# Side-chain edits in a minibinder against a Nocardia DUF4254 protein

The target is a DUF4254 domain-containing protein from Nocardia.

Target sequence: MTRQHLGPGTSHLPSATELLTAIGGRGAHGPVCCLAFALSQSYRDAGPAAERLRSRRRALIAEINTWSSLYLPAPTTGSRVYERTLGELIDGIAARAARAFHLLMYDDPAGVPMHTAWTRLAELSIAYGDLVRDIDSGRCCLPRVERRPFAGVGSSPTERQVL

Starting minibinder: MSKKKEAIEELRDLFFDVLQEIIEELQNIRSSDGSSKEAIKEQLEKFQGEKFEEFKKFKDKLKEV

Modelled complex:
């Protein structure tokens, strides 16, 4: 019975530190961090099927967005709506971390491509930390992801064929 | 785990340690004076320059493994 209910506007989102720890493979606690870790692993895999990796990432992004819809507080009057979903933001951070580490390994660590990739990763990580703070204070909310369930006969496989 | 794979993971750990250190420093700077975007970029470039020599040392060590 140690779960804590914090007041209105409080977020259960991982901190930027916790998120980056998970993405780096150094420990993941809680559902969002575990999903972030799975995203990071999808970028490390040299798997044979690029479409399967993209489909897996889409599913992970959707799970993060479902979590945010279920557990984050409803927006208050005057809240700004952030332009990206939580899943999109976390996926972007995982992708940029994989890109920057790849450049560190295979390019000049002091070169412009590495500097650019590192800077973008830092900017997104800071933006995530700011978003958590703004959600906690009620200044910001995340866009709702409306994935309409199938509406009867309108449901069909979206893949028509591969030519 | 081979010594090469272990060294790669050590480099990854250093990478994320440095990233988190930079983020903390930039957030402290922003909190203290409400700095402009340009001041944040300047501090980031300075900090990155200092840390990227450390990355080069690890990368060179990796080639020896």
């Amino acid at each position: 019975m140690t779960r804590q209910h914090l007041g209105p506007g409080t977020s259960h989102l991982p901190s930027a530190t916790e998120l980056l720890t998970a993405i780096g493979g150094r420990g993941a606690h809680g559902p969002v961090c575990c999903l972030a870790f799975a995203l990071s692993q999808s970028y490390r895999d040299a798997g044979p099927a690029a479409e399967r990796l993209r489909s897996r990432r889409r599913a992970l992004i959707a799970e993060i967005n479902t979590w945010s819809s279920l557990y984050l507080p409803a927006p208050t009057t005057g809240s700004r709506v952030y332009e990206r979903t939580l899943g999109e933001l976390i996926d972007g951070i995982a992708a940029r971390a994989a890109r920057a580490f790849h450049l560190l390994m295979y390019d000049d660590p002091a070169g412009v491509p590495m500097h650019t990739a590192w800077t973008r990763l830092a900017e997104l990580s800071i933006a995530y930390g700011d978003l958590v703070r703004d959600i906690d204070s009620g200044r910001c909310c995340l866009p709702r992801v409306e994935r309409r369930p199938f509406a009867g006969v309108g449901s069909s496989p979206t893949e028509r064929q591969v030519l | 785990m081979s010594k090469k794979k272990e060294a790669i993971e050590e480099l990854r750990d250093l990478f994320f340690d440095v990233l988190q250190e930079i983020i903390e420093e930039l957030q402290n700077i922003r909190s203290s004076d409400g700095s402009s975007k340009e001041a944040i970029k300047e501090q980031l470039e300075k900090f990155q320059g200092e840390k990227f020599e450390e990355f080069k040392k690890f990368k060179d060590k990796l080639k020896e493994v």

Every structure and binding outcome described here comes from computation rather than experimental measurement.

## 1. I8W and Q48S

Bearing I8W and Q48S, the binder is predicted to bind less strongly than the starting design. On its first helix, Trp8 meets the same target residues as the smaller isoleucine, Phe101 and Met105. On its second, shortening Gln48 to serine moves a hydrogen bond from target His115 to Trp118. Either the added bulk or the exchanged partner could be responsible, and the starting sequence remains the working design.

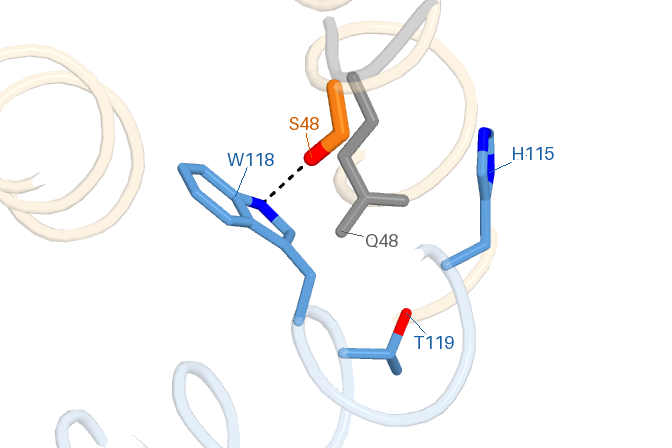
Q48S near target His115 and Trp118, with the old side chain gray, the new one orange and target residues blue. Dashes in these pictures mark polar contacts in a single prediction; the discussion ignores those that don't recur across predictions.

## 2. R12E and F16T

Consider R12E and F16T. Relative to the working design, predicted affinity is sharply lowered. Glutamate removes a positive charge from beside target Arg44, but also gives up the arginine's packing against Arg44 and Phe101. Binder Phe16 covers target Ile23, Gly24 and Ala97, whereas the small, polar threonine only grazes the surface. The lost packing probably outweighs any relief of charge repulsion.

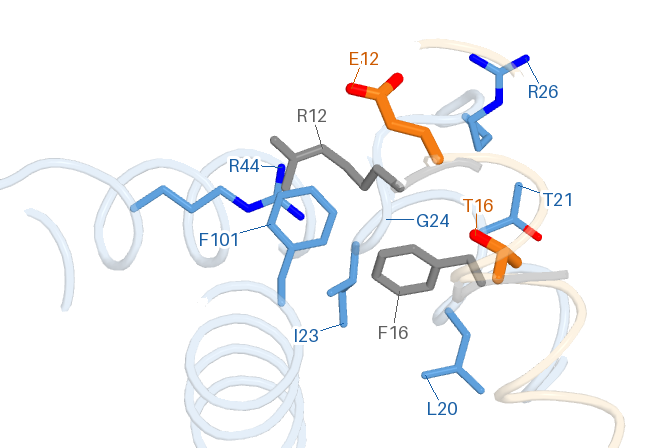
F16T and R12E with target Ile23, Gly24, Arg44 and Phe101.

## 3. I8V and F15Y

The expectation is that I8V with F15Y weakens binding. Binder Val8 keeps target Phe101 but no longer reaches Met105. Binder Phe15 occupies a hydrophobic pocket formed by target Ala100, Phe101, Leu104, Trp118 and Leu121. Tyrosine adds a hydrogen bond to the backbone of target Ala97 but loses Leu121. The pocket may accommodate a hydroxyl poorly, although the smaller valine could also contribute.

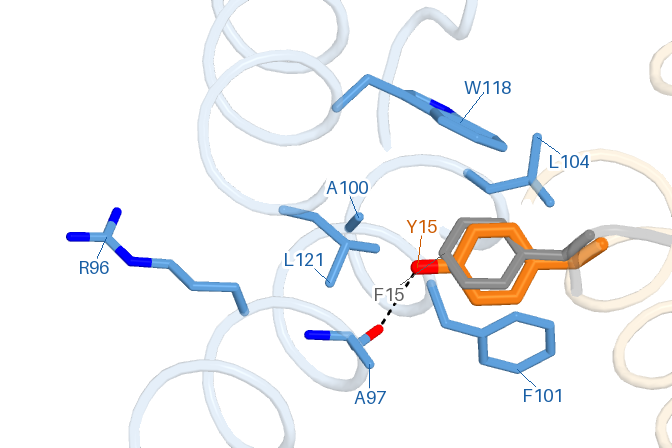
F15Y among target Ala97, Phe101, Trp118 and Leu121.

## 4. Q20L and K41L

Q20L and K41L appear to have little effect on predicted binding. At binder position 20, leucine gives up hydrogen bonds to target Arg26 and the Thr17 backbone, and rests against target Thr17 and Leu20. Binder Leu41 lies against target Glu123, which the lysine scarcely reached. New packing may offset the lost polar contacts, and neither edit is kept.

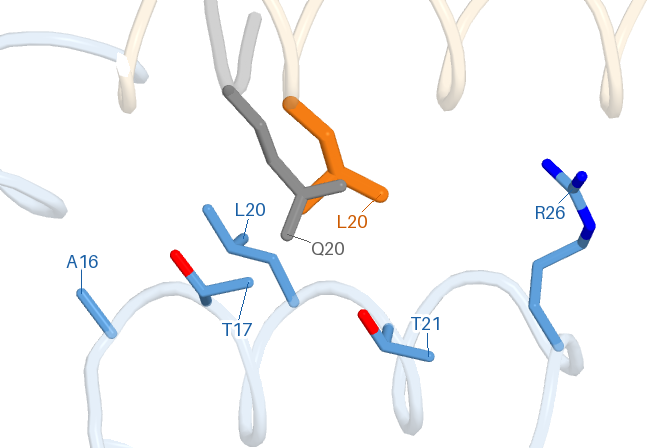
Q20L beside target Thr17, Leu20 and Arg26.

## 5. I22Y and I23V

Against the working design, I22Y with I23V likely wins on predicted binding. Binder Ile22 contacts target Trp118, and the larger tyrosine ring extends this contact to Ala122. Next along the first helix, binder Val23 keeps target Ser125 and adds Ile126. Broader coverage of this target helix plausibly explains the gain, even though binder Leu44 loses its packing there. Both edits enter the working design.

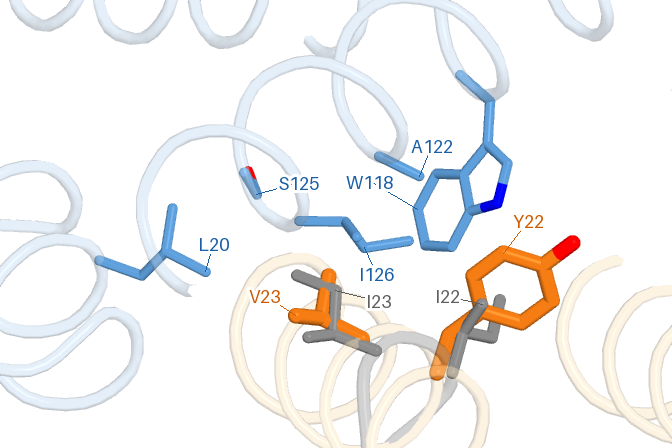
I23V and I22Y with target Trp118, Ala122, Ser125 and Ile126.

## 6. L19I and K59W

Bearing L19I and K59W, the binder is predicted to bind less strongly than the new working design. Binder Leu19 lies among target Leu20, Trp118, Leu121 and Ala122, and isoleucine, which branches closer to the backbone, loses Leu20. On the second helix, binder Lys59 donates hydrogen bonds to the target backbone at Leu104, Met105 and Asp107, while tryptophan only leans on Met105. The effects of these losses cannot be separated.

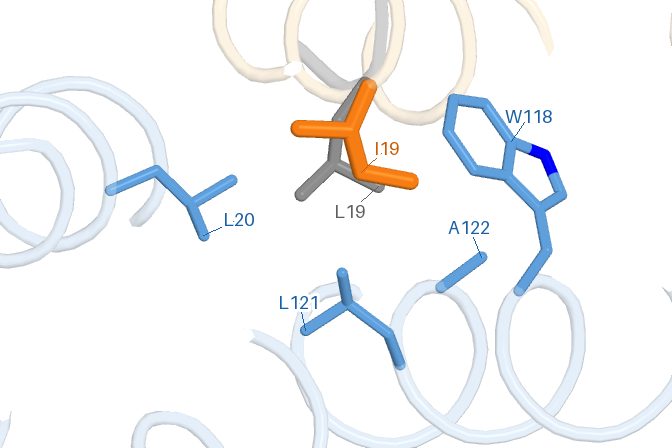
L19I among target Leu20, Trp118, Leu121 and Ala122.

## 7. R12F and F55M

Consider R12F and F55M. Computed affinity is neither appreciably raised nor lowered. Binder Phe12 retains packing against target Arg44 and Phe101, adds Gly24 and removes the like charge. Binder Met55 keeps target Leu104 but loses the former ring's contact with Trp118. The edits may each be tolerated or may cancel, and the working design is unchanged.

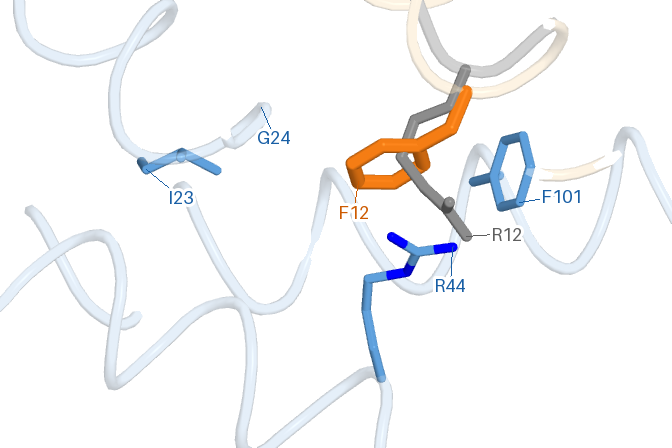
R12F near target Gly24, Arg44 and Phe101.

## 8. Q48G and K59L

Q48G with K59L is expected to weaken binding. Glycine removes the hydrogen bond from binder Gln48 to target His115, and its flexibility generally destabilizes helices. Binder Leu59 contacts target Leu104, Met105 and Pro109 but cannot reproduce the lysine's hydrogen bonds. Together with trial 1, this suggests some value in glutamine at position 48, although neither trial isolates it.

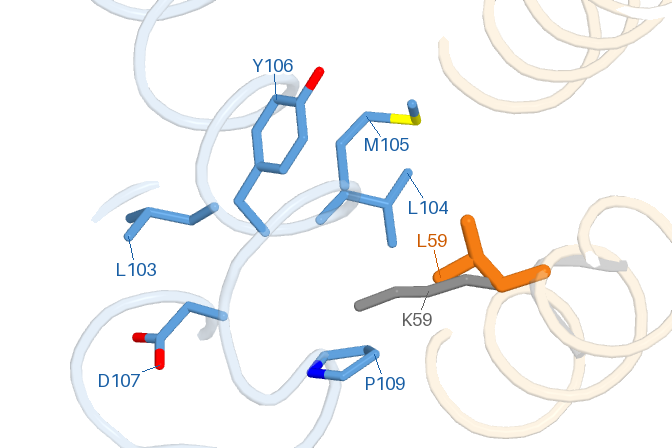
K59L beside target Leu104, Met105, Asp107 and Pro109.

## 9. E9L and F15M

E9L and F15M appear to impair modelled binding. In the working design, binder Glu9 forms a salt bridge with target Arg44, whereas leucine finds no consistent partner. Binder Met15 stays in the hydrophobic pocket but misses target Leu121, and binder Tyr22 loses target Trp118. A flexible chain may fill the pocket less well than a flat ring, and the lost charge pair may add to the cost.

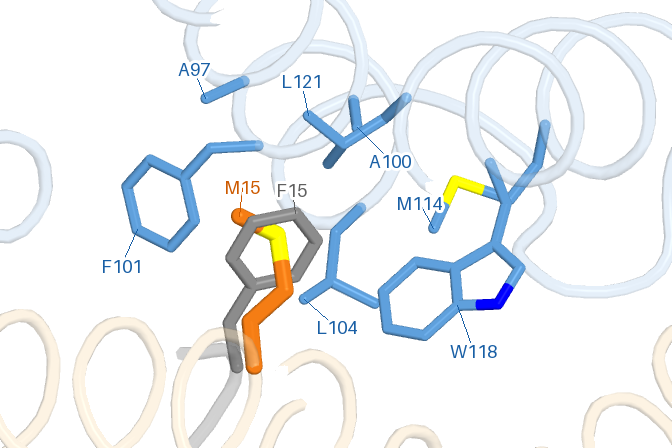
F15M among target Phe101, Leu104, Trp118 and Leu121.

## 10. F16H and F55I

Against the working design, F16H with F55I likely loses on predicted binding. Binder His16 preserves contact with target Ile23 and Gly24, but its smaller, more polar ring misses Ala97. Binder Ile55 loses target Trp118. Methionine loses that same contact in trial 7 without a net penalty, so suspicion falls somewhat more on the histidine.

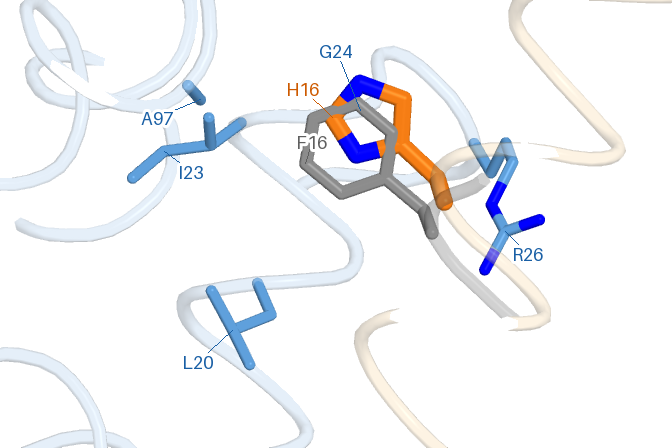
F16H with target Ile23, Gly24 and Ala97.

## 11. R12L and F16L

With R12L and F16L, the binder is predicted to bind far less strongly. Binder Leu12 retains only target Phe101. Binder Leu16 leaves target Ile23 and Ala97 for Leu20 and Arg26, while keeping Gly24. Nearby, binder Gln20 loses its hold on target Thr17 and Leu20. As in trial 2, editing both positions is costly, and hydrophobicity alone seems unable to replace the reach of the phenyl ring.

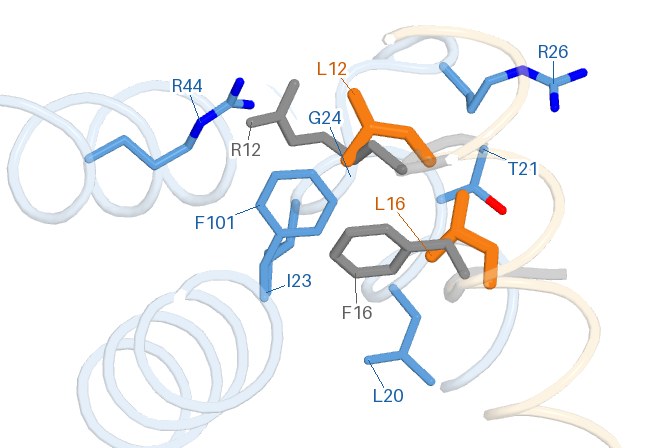
F16L and R12L near target Leu20, Ile23, Arg26 and Phe101.

## 12. Q27K and I29V

Consider Q27K and I29V. Relative to the working design, predicted affinity is raised. Binder Lys27 rests on target Ile126 just as glutamine did, and binder position 29 makes no lasting target contact in either form, so the contacts do not explain the gain. Longer-range attraction between the lysine and target Asp130 is conceivable, but no salt bridge appears between them. Both edits are carried forward.

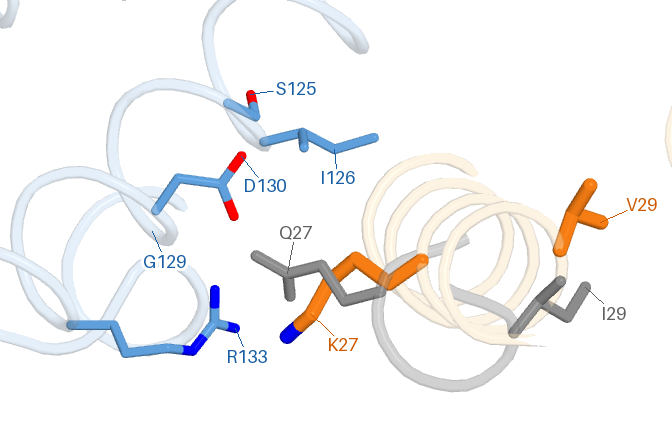
Q27K and I29V with target Ile126, Asp130 and Arg133.

## 13. L19R and K56R

The prediction for L19R with K56R is greatly weakened binding. The binder cannot be placed reliably on the target, so the new contacts are unknown. Beforehand, binder Lys56 only brushes target Pro109, and arginine conserves its charge. Binder Leu19, however, sits among nonpolar target side chains, and forcing a long, charged group into that site is the likelier cause.

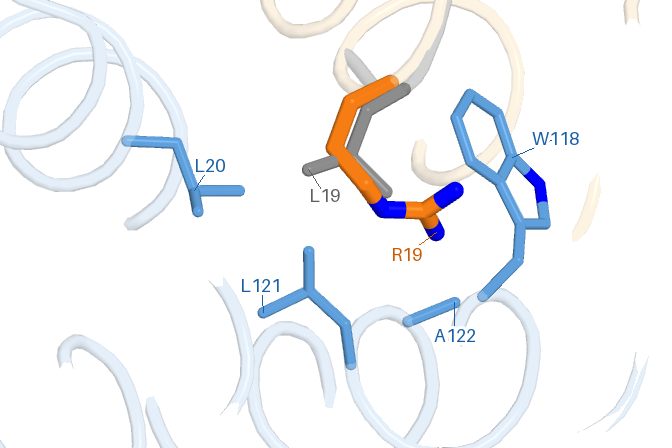
L19R with target Leu20, Trp118, Leu121 and Ala122.

## 14. D17E and K59F

D17E and K59F appear to impair predicted binding. Although glutamate keeps the charge of binder Asp17, the longer side chain loses the salt bridge to target Arg26. Binder Phe59 still lies against target Leu104 and Met105 but lacks the lysine's hydrogen bonds, and binder Leu62 loses target Met105. The broken salt bridge, crowding by the ring, or both could account for the decline.

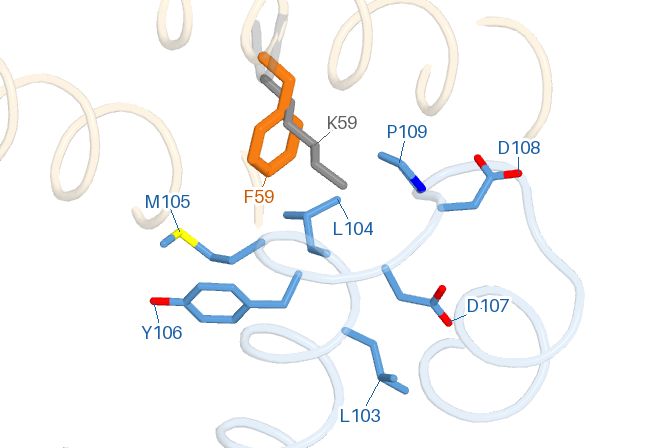
K59F beside target Leu104, Met105 and Asp107.

## 15. D13G and L62W

Against the working design, D13G with L62W likely loses on computed binding. Binder Asp13 lies against target Arg26, which glycine hardly reaches. Near the end of the second helix, binder Trp62 contacts only target Met105, as leucine did. The larger ring thus finds no new partner, while the glycine may loosen the first helix.

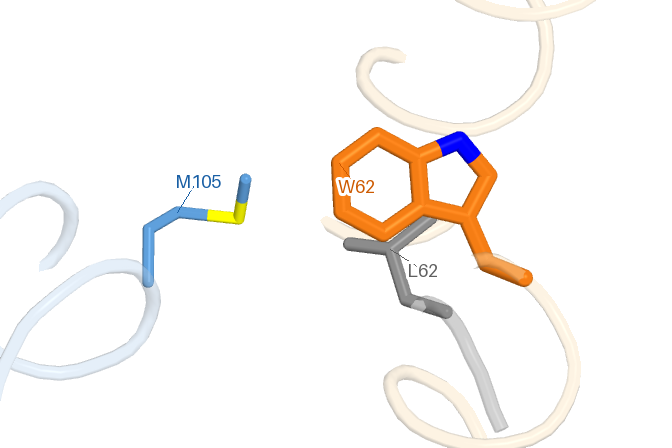
L62W beside target Met105.

## 16. F15Y and V18W

Bearing F15Y and V18W, the binder is predicted to bind much less strongly. Binder Tyr15 hydrogen bonds to the target backbone at Ala97 and Phe101 but again loses Leu121. Binder Trp18 meets only target Trp118, as valine did, while binder Leu11 loses target Phe101 and Leu104, and binder Ile8 loses target Met105. Enlarging side chains a helical turn apart may lever this part of the helix off the surface.

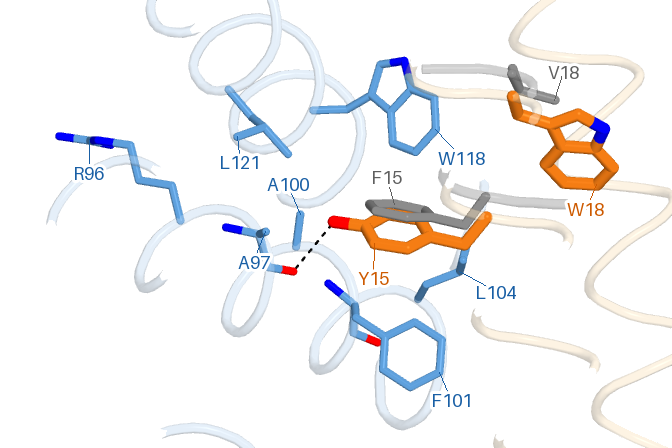
F15Y and V18W among target Ala97, Phe101, Leu104 and Trp118.

## 17. Q20N and K59I

Consider Q20N and K59I. Relative to the working design, predicted affinity is raised. The shorter binder Asn20 keeps a hydrogen bond to target Thr21 and lies against Thr17 and Leu20, giving up the bonds to Arg26 and the Thr17 backbone. Binder Ile59 contacts only target Leu104, so the lysine's hydrogen bonds are dispensable in this pairing. Binder Phe16 gains target Leu20, and binder Val23 gains target Ser125. Closer seating of the first helix may explain the result, and both edits are kept.

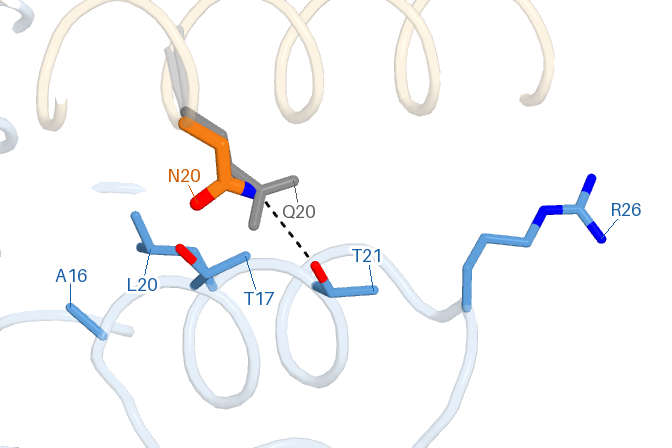
Q20N beside target Thr17, Leu20, Thr21 and Arg26.

## The resulting design and the target's preferences

The best design overall carries Q20N, I22Y, I23V, Q27K, I29V and K59I. It is predicted to bind far more strongly than the starting design, with a confidently modelled interface.

Final sequence: MSKKKEAIEELRDLFFDVLNEYVEELKNVRSSDGSSKEAIKEQLEKFQGEKFEEFKKFIDKLKEV

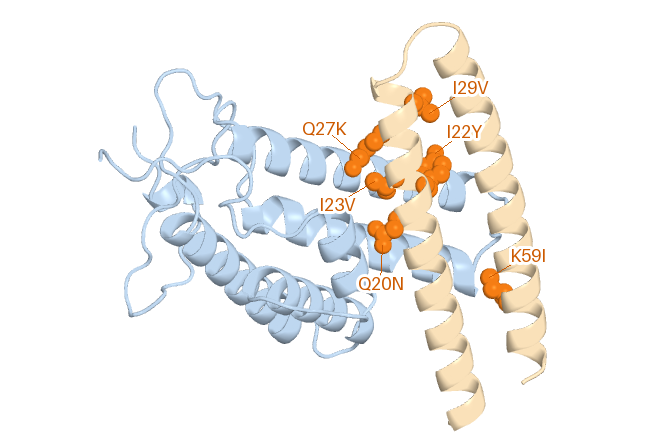
The final complex, with the target pale blue, the binder pale orange and side chains that differ from the start as orange spheres.

Because every edit is tested in a pair, preferences at single positions remain inferences. The predictions favor a hydrophobic core on the binder's first helix: Phe15 in the pocket between target Phe101 and Trp118, Phe16 across target Ile23, Gly24 and Ala97, and Leu19 between target Leu20 and Leu121. Binder Tyr22 and Val23 extend this surface with a large ring beside a small branched residue. Binder Ile8, Leu11, Phe52, Phe55 and Leu62 supply nonpolar cover around target Phe101, Leu104 and Met105.

At the margins, the favored binder places a short amide at position 20 by target Thr21, lysine at 27 against target Ile126, and Arg30 in a salt bridge with target Asp130. Binder position 59 accepts isoleucine alongside Asn20, and position 12 tolerates phenylalanine alongside Met55.

The predictions argue against charge at binder position 19, smaller or more polar residues at 16, and tyrosine or methionine at 15. More tentatively, they disfavor glycine within the helices and tryptophans that add bulk without reaching new target residues.